Interviewer: This site on a TIGR04540 family protein from Bacillales mixes greasy helical surface with acidic and basic side chains, so a binder has to cover one while accommodating the others.

The target is: MQVKMFYRTQREVGIIINQIVDAYWDEEICEKGLINQITRLYTNNKDRIYKGNEFTTVLKQQCGKRRLEVVERIINMQQTKQSIHK

The starting minibinder is: QKSESRDERERELLERLEQQEQELFKELMDAVVEYVRKTLERKGASKSDYRAVATQAIDQYFKKNNFTQGKEELTILVLDKVLAQ

A model of the two together, with the target as the first chain:
């Protein structure tokens, strides 16, 4: 699965999110791969994924609640991890 | 049965992710506590100023790191640890 670093639209990002999460459910990628790919996608496309503290309306409609619950947990982990400075 | 199997895998995934998030959140809390304690020591804060200086230090840490999710909960936990005694 090839995931670009940047996408032009929220709909394109939603399609990629669905492909990544579905690939995990289809056992095509492992949990580490799921986490890494979602993290990379988020890092480079933040404004297409979140508006303030919630997912964009396009993503809510495109991805659905169940996929976005997984995505949200991964993003929260990444934000927490990046905030740890020692 | 099919739906149940996928649902079980989803629940297990979310549980593992939640556990990892909790572990990272604890690591973050410890880092912020250390930062605040060093700030209090560096500024020579008196007891009457501890809460104000600690609160400002926590806010500075969050702004520097662009941290927003769970900020209120973390602030309470950090203050409890720093002000304990």
């Amino acid at each position: 699965m090839q995931v670009k670093m940047f996408y032009r639209t929220q709909r394109e990002v939603g399609i990629i999110i669905n492909q990544i999460v579905d690939a995990y459910w289809d056992e095509e990628i492992c949990e580490k791969g799921l986490i890494n790919q979602i993290t990379r996608l988020y890092t480079n496309n933040k404004d297409r994924i979140y508006k303030g503290n919630e997912f964009t309306t396009v993503l809510k409609q495109q991805c659905g609640k169940r996929r976005l619950e997984v995505v949200e947990r991964i993003i929260n982990m990444q934000q927490t991890k990046q905030s740890i400075h020692k | 049965q099919k739906s149940e199997s996928r649902d079980e895998r989803e629940r297990e995934l979310l549980e593992r992710l939640e556990q990892q998030e909790q572990e990272l959140f604890k690591e973050l809390m410890d880092a912020v506590v250390e930062y605040v304690r060093k700030t209090l020591e560096r500024k020579g804060a008196s007891k009457s100023d501890y809460r104000a200086v600690a609160t400002q230090a926590i806010d500075q840490y969050f702004k520097k790191n662009n941290f927003t999710q769970g900020k209120e909960e973390l602030t309470i936990l950090v203050l409890d640890k720093v002000l304990a005694q």

How do they meet?

Designer: Every structure and effect on binding here comes from computation, not experiment. The binder's first helix lays Leu13, Leu14, Leu17, Leu24 and Leu28 along the site. Its Asp7 and Glu10 pair with target Arg66, its Arg16 with target Glu31, and its Glu21 with target Arg73. Binder Tyr61, on the second helix, joins loop residues Asn65 and Phe67 around target Ser83.

Interviewer: Would L13K with L14K strengthen the binder's grip?

Designer: No, the predicted grip is far weaker, and the start remains the incumbent, the best design so far. Binder Leu13 rests against target Tyr24, Trp25, Glu31, Leu34 and Val70, and Leu14 against target Glu69 and Val70. The lysine version cannot be placed reliably. Two charges on this largely greasy patch may be too much, but neither can be blamed individually.

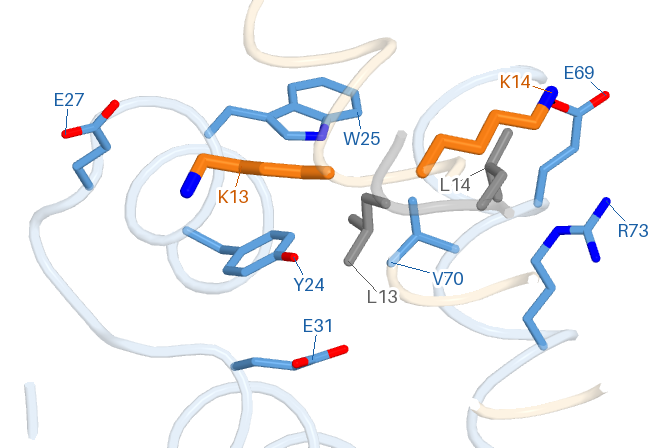
L13K and L14K, with old side chains gray, new ones orange and target residues blue, including Tyr24, Trp25, Glu69 and Val70. These views use one predicted model apiece and draw its polar contacts as dashes; the text goes by what most predictions agree on, which may be fewer bonds.

Interviewer: Can I order R16M with E18W without worrying about losing binding?

Designer: No, predicted binding drops. In the binder's first helix, Met16 still touches target Glu31 but gives up arginine's salt bridge to it and the hydrogen bond to target Tyr24. Binder Glu18 lies against target Arg73, whereas Trp18 finds no lasting partner. The pair seems to trade polar contacts for little new packing.

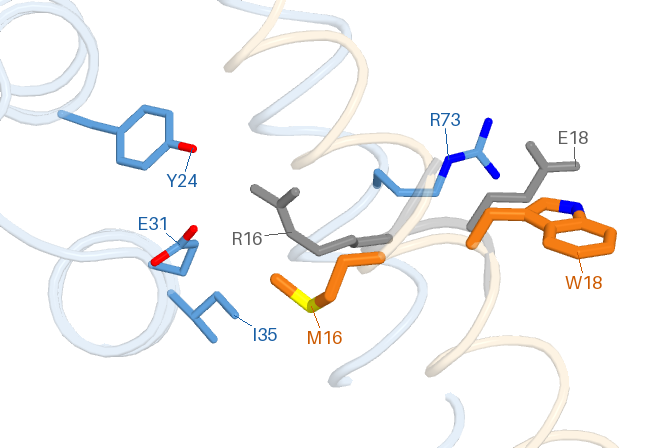
R16M and E18W with target Tyr24, Glu31, Ile35 and Arg73.

Interviewer: With L14F and L28F, is binding tightened or loosened?

Designer: Greatly loosened, by the look of the prediction. Binder Leu14 meets target Glu69 and Val70, while Leu28, farther along the helix, meets target Thr80, Ser83 and Ile84. Aromatic rings may be too bulky for one or both places, though there is no dependable complex to confirm that.

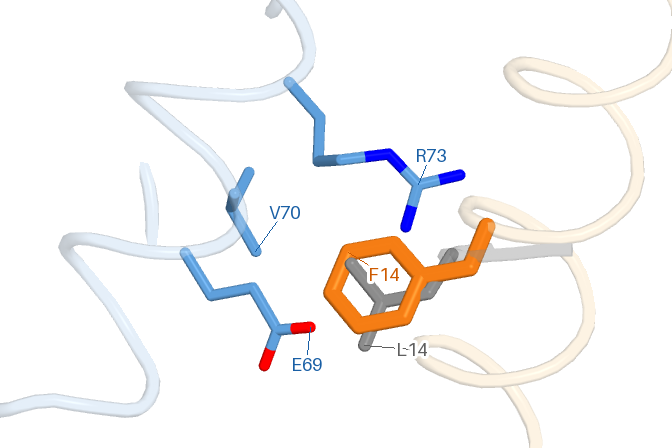
L14F with target Glu69, Val70 and Arg73.

Interviewer: What's the likely effect of E10Y with L13K?

Designer: A predicted gain in binding, so this design becomes the incumbent. Binder Tyr10 keeps the contact with target Trp25 but gives up glutamate's salt bridge to target Arg66. Binder Lys13 sheds most of leucine's packing, stays against target Tyr24 and forms a salt bridge with target Glu27. Further along, binder Glu21 gains a hydrogen bond to target Asn76.

A ring beside tryptophan and a positive charge beside glutamate both make chemical sense, but the credit cannot be divided. Since L13K works in this company, the double lysine's poor showing may owe more to L14K.

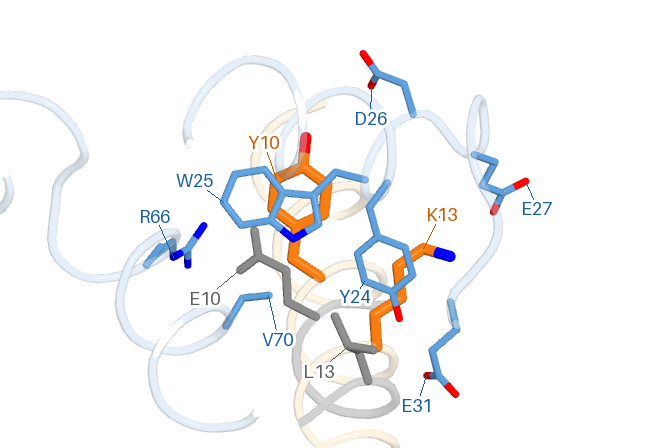
E10Y and L13K with target residues including Tyr24, Trp25, Glu27 and Arg66.

Interviewer: Does Q20M with F67Y bind more tightly or more loosely than the new incumbent?

Designer: Neither; it is predicted to bind about as well, and the edits are not kept. On the binder's helix, Met20 swaps glutamine's hydrogen bond to target Glu31 and contact with Met77 for packing against target Glu31 and Ile35. In the loop, Tyr67 touches target Ser83 as phenylalanine does. The exchanges may simply cancel.

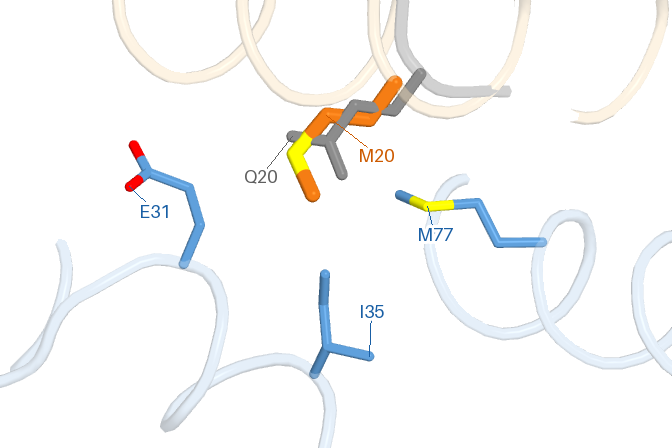
Q20M with target Glu31, Ile35 and Met77.

Interviewer: For L28R with F67N, in which direction does binding move, if any?

Designer: Sharply downward, in the prediction. Binder Arg28 still reaches target Thr80 and Ile84 and adds a hydrogen bond to Ser83, but Asn67 only grazes target Gln79 and Ser83, losing phenylalanine's firmer contact. One hydrogen bond apparently cannot repay the loss of two hydrophobic side chains here.

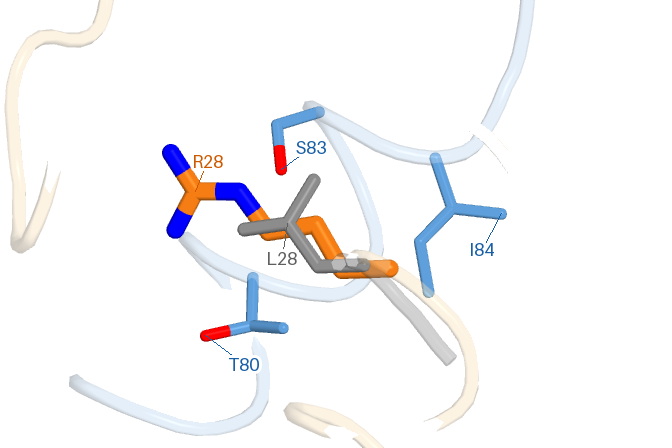
L28R with target Thr80, Ser83 and Ile84.

Interviewer: Would L14F with N65H strengthen the grip?

Designer: No, the modelled grip weakens greatly. Binder Phe14 keeps leucine's partners and adds target Arg73. His65 retains the loop's contact with target Ser83, bonds to its backbone and reaches target Lys86. Those additions do not explain a loss. However, binder Leu17 and Glu18 both lose target Arg73, so the ring may disturb its neighbours.

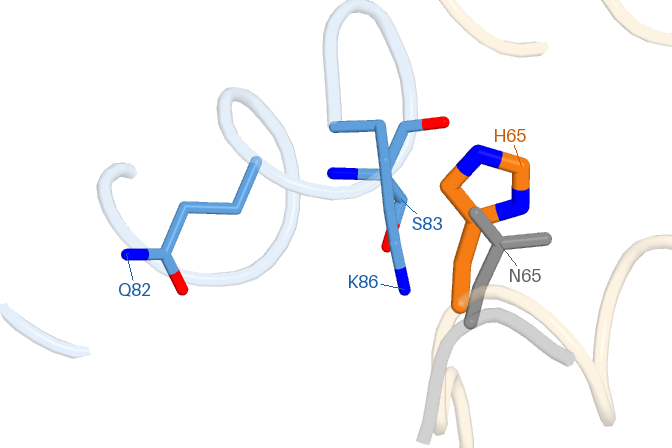
N65H with target Gln82, Ser83 and Lys86.

Interviewer: Can I order R16G with E21N and expect to keep binding?

Designer: No, binding is expected to fall. Binder Gly16 has no side chain to pair with target Glu31. Asn21 bonds to the backbone of target Arg73 and Met77, but loses glutamate's salt bridge to Arg73 and hydrogen bond to Asn76. Binder Glu18 picks up a bridge to that arginine, seemingly too little to replace two charge pairs.

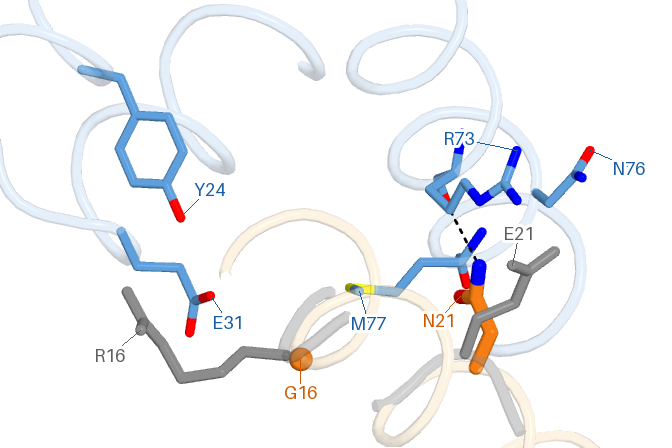
R16G and E21N with target Tyr24, Glu31, Arg73, Asn76 and Met77.

Interviewer: Do L28H and F67L together tighten or loosen binding?

Designer: They loosen it greatly, as computed, and no trustworthy bound arrangement emerges. Histidine puts a polar ring where binder Leu28 meets target Thr80, Ser83 and Ile84, and leucine shrinks the loop side chain facing target Ser83. Either could unsettle this end of the interface.

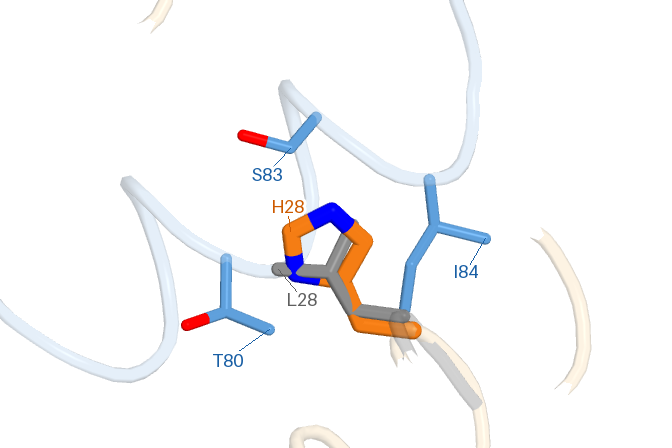
L28H with target Thr80, Ser83 and Ile84.

Interviewer: What's the likely effect of E21K alone?

Designer: A loss in predicted binding. Binder Lys21 still lies against target Arg73, Asn76 and Met77, but the hydrogen bond to Asn76 goes, and a positive charge now sits beside Arg73. Attraction turned to repulsion is the probable cause, even though binder Glu18 forms a substitute salt bridge.

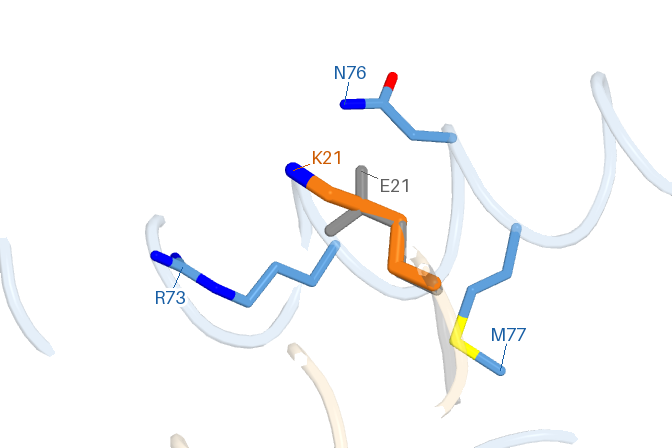
E21K with target Arg73, Asn76 and Met77.

Interviewer: Does L14N bind more tightly or more loosely than the incumbent?

Designer: More loosely, the prediction says. Where binder Leu14 sits against target Glu69 and Val70, asparagine merely brushes target Trp25, Val70 and Arg73. Binder Asp7 also loses its bridge to target Arg66. Together with the lysine and phenylalanine designs, this suggests that position 14 prefers a medium-sized hydrophobic side chain.

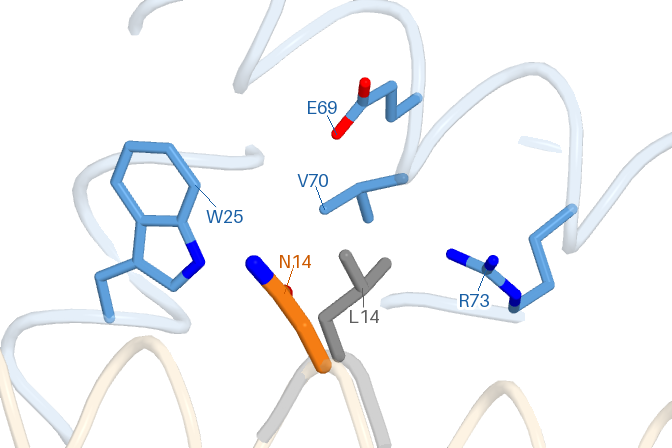
L14N with target Trp25, Glu69, Val70 and Arg73.

Interviewer: For L28T, what is the direction of any change?

Designer: Steeply downward for predicted binding, with no reliable placement on the target. Threonine is shorter, more polar and less comfortable in a helix than leucine, and probably cannot cover target Thr80, Ser83 and Ile84 as well. This design isolates binder Leu28, showing that replacing it alone can be very costly.

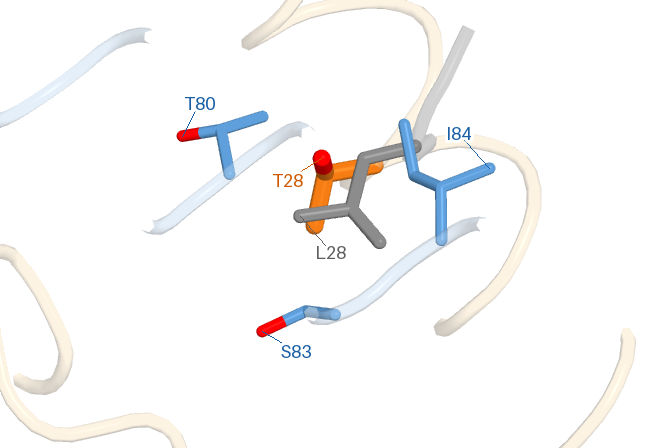
L28T with target Thr80, Ser83 and Ile84.

Interviewer: Would Q69S strengthen the grip?

Designer: No, predicted binding stays roughly where it is, and the incumbent stands. Binder Gln69 sits in the loop and only skims target Asn76 and Gln79, as does serine. There seems to be little interaction to lose by shortening it.

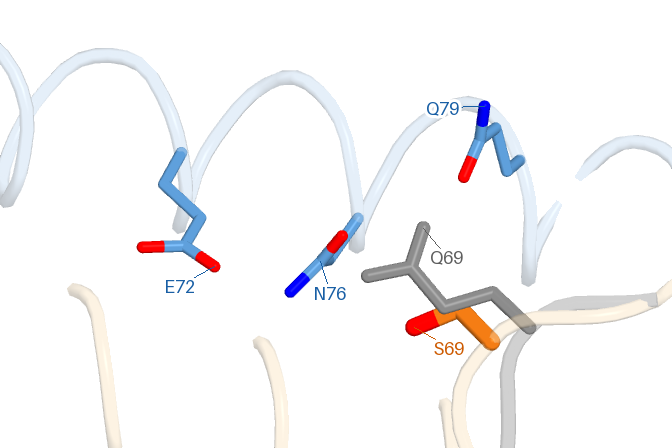
Q69S with target Glu72, Asn76 and Gln79.

Interviewer: Can I order E18L with E21R without risking binding?

Designer: No, computed binding drops severely, and the complex is too uncertain to read new contacts from. Binder Glu18 and Glu21 both touch target Arg73. Removing both acids while adding a positive charge plausibly repels that arginine, and it rules out the substitute bridge seen with E21K.

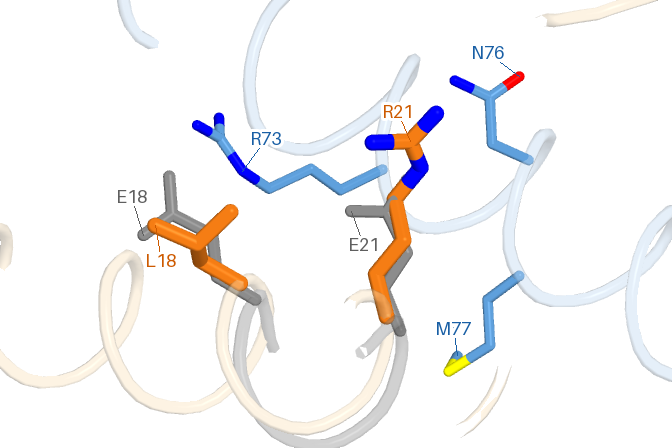
E18L and E21R with target Arg73, Asn76 and Met77.

Interviewer: With N66P, is binding tightened or loosened?

Designer: Tightened, according to the prediction, and N66P joins E10Y and L13K in the incumbent. Binder Asn66 has no persistent target contact, whereas the backbone of Pro66 hydrogen-bonds to target Ser83. Binder Tyr61 gains a bond to the backbone of target His85, and Phe67 reaches target Thr80. Proline restricts backbone motion, so it may hold the loop in a shape that suits this surface.

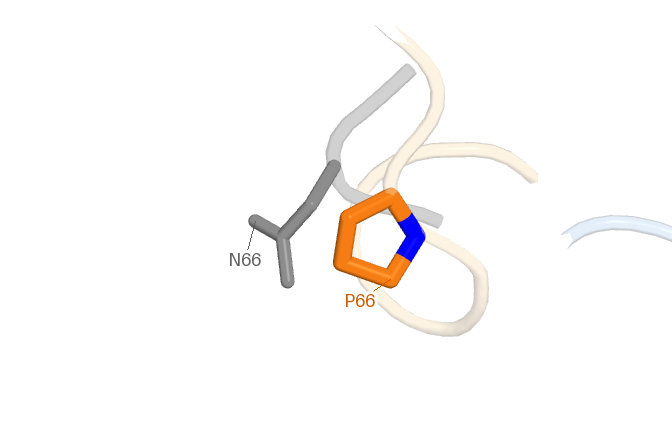
N66P on the binder, with no target residue near enough to be drawn.

Interviewer: What's the likely effect of E18D?

Designer: A predicted loss in binding. Binder Asp18 forms a salt bridge with target Arg73 in place of glutamate's packing, which sounds favorable. Yet binder Asn65, Pro66 and Phe67 all lose their contacts with target Ser83. The shorter acid may shift how the binder sits, with the cost appearing at the loop.

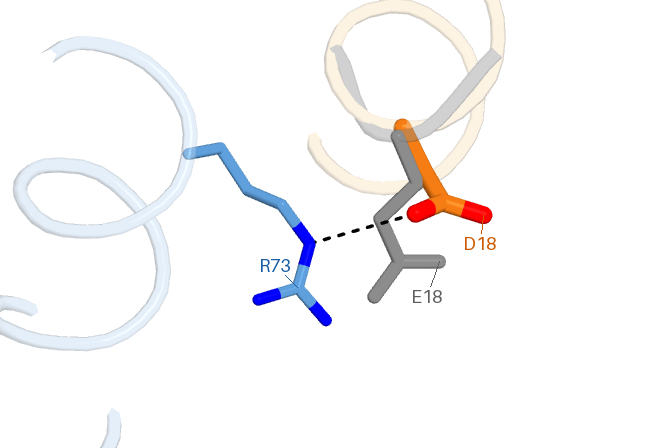
E18D with target Arg73.

Interviewer: Does K13Y with E21Q bind more tightly or more loosely than the incumbent?

Designer: Far more loosely, as modelled. Binder Tyr13 spreads over target Tyr24, Glu31, Leu34 and Val70, but forfeits lysine's bridge to target Glu27. Gln21 keeps target Met77 and bonds to Thr80, while losing target Arg73 and Asn76. Binder Leu17 also leaves target Glu31 and Ile35. These losses seem to outweigh the gains, which include a bridge from binder Arg6 to target Asp22.

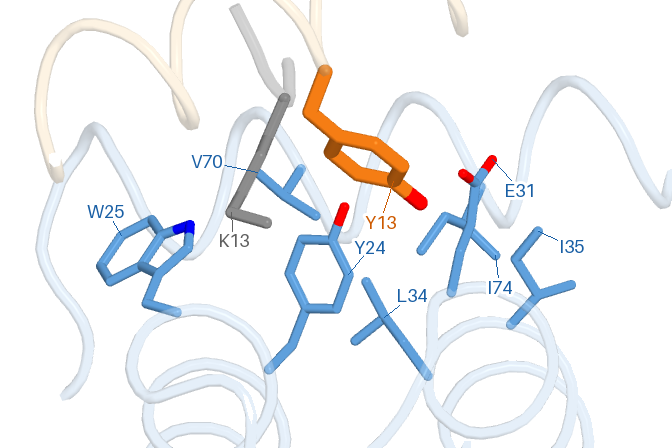
K13Y with target residues including Tyr24, Glu31, Leu34 and Val70.

Interviewer: For V36A with Q69S, which way does binding move, if at all?

Designer: Neither way appreciably, in the prediction, so the incumbent stays. Binder position 36, on the first helix, makes no sustained target contact as valine or alanine, and Ser69 again just skims target Asn76 and Gln79. Binder Phe67 gains a contact with target Gln79, without evident benefit.

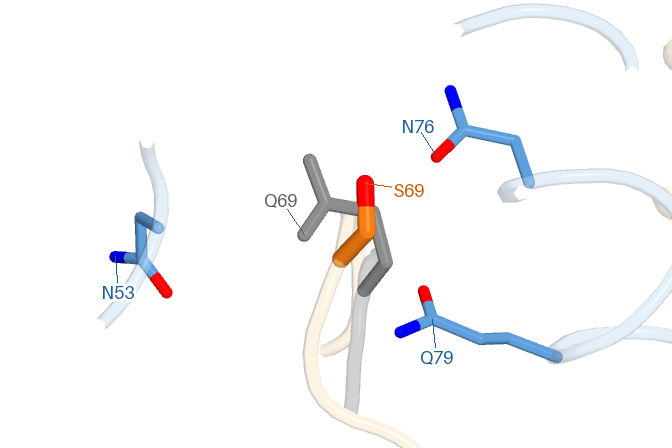
Q69S with target Asn53, Asn76 and Gln79.

Interviewer: Which design is best overall?

Designer: The one carrying E10Y, L13K and N66P. Its predicted binding is far better than the starting design's, and its interface is modelled with confidence.

Its sequence is: QKSESRDERYREKLERLEQQEQELFKELMDAVVEYVRKTLERKGASKSDYRAVATQAIDQYFKKNPFTQGKEELTILVLDKVLAQ

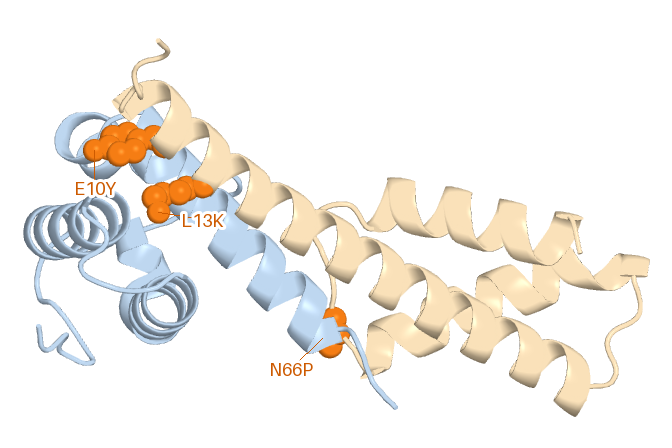
The whole final complex, with the target pale blue, the binder pale orange and the side chains changed by E10Y, L13K and N66P as orange spheres.

Interviewer: What does this target want from a binder?

Designer: The predictions favor a helix with moderately sized hydrophobic side chains flanked by matching charges. Binder Leu14 covers target Val70, and Leu28 covers target Thr80 and Ile84. Binder Leu17 and Leu24 pack between them, though no edit tests those two.

Among the charges, they favor binder Glu21 opposite target Arg73, with Glu18 alongside. Binder Arg16 opposite target Glu31, Lys13 opposite target Glu27 and the Tyr10 ring on target Trp25 are also favored, on evidence from paired edits only. Around target Ser83, the preferred binder loop has Pro66 and an aromatic residue at 67, while positions 36 and 69 tolerate the smaller residues tried.

The predictions argue against polar or bulkier replacements for binder Leu14 and Leu28, against neutralizing or reversing Glu21, and against shortening Glu18. They also discourage judging an edit by its own new contacts, because a local gain can come with losses elsewhere along the interface.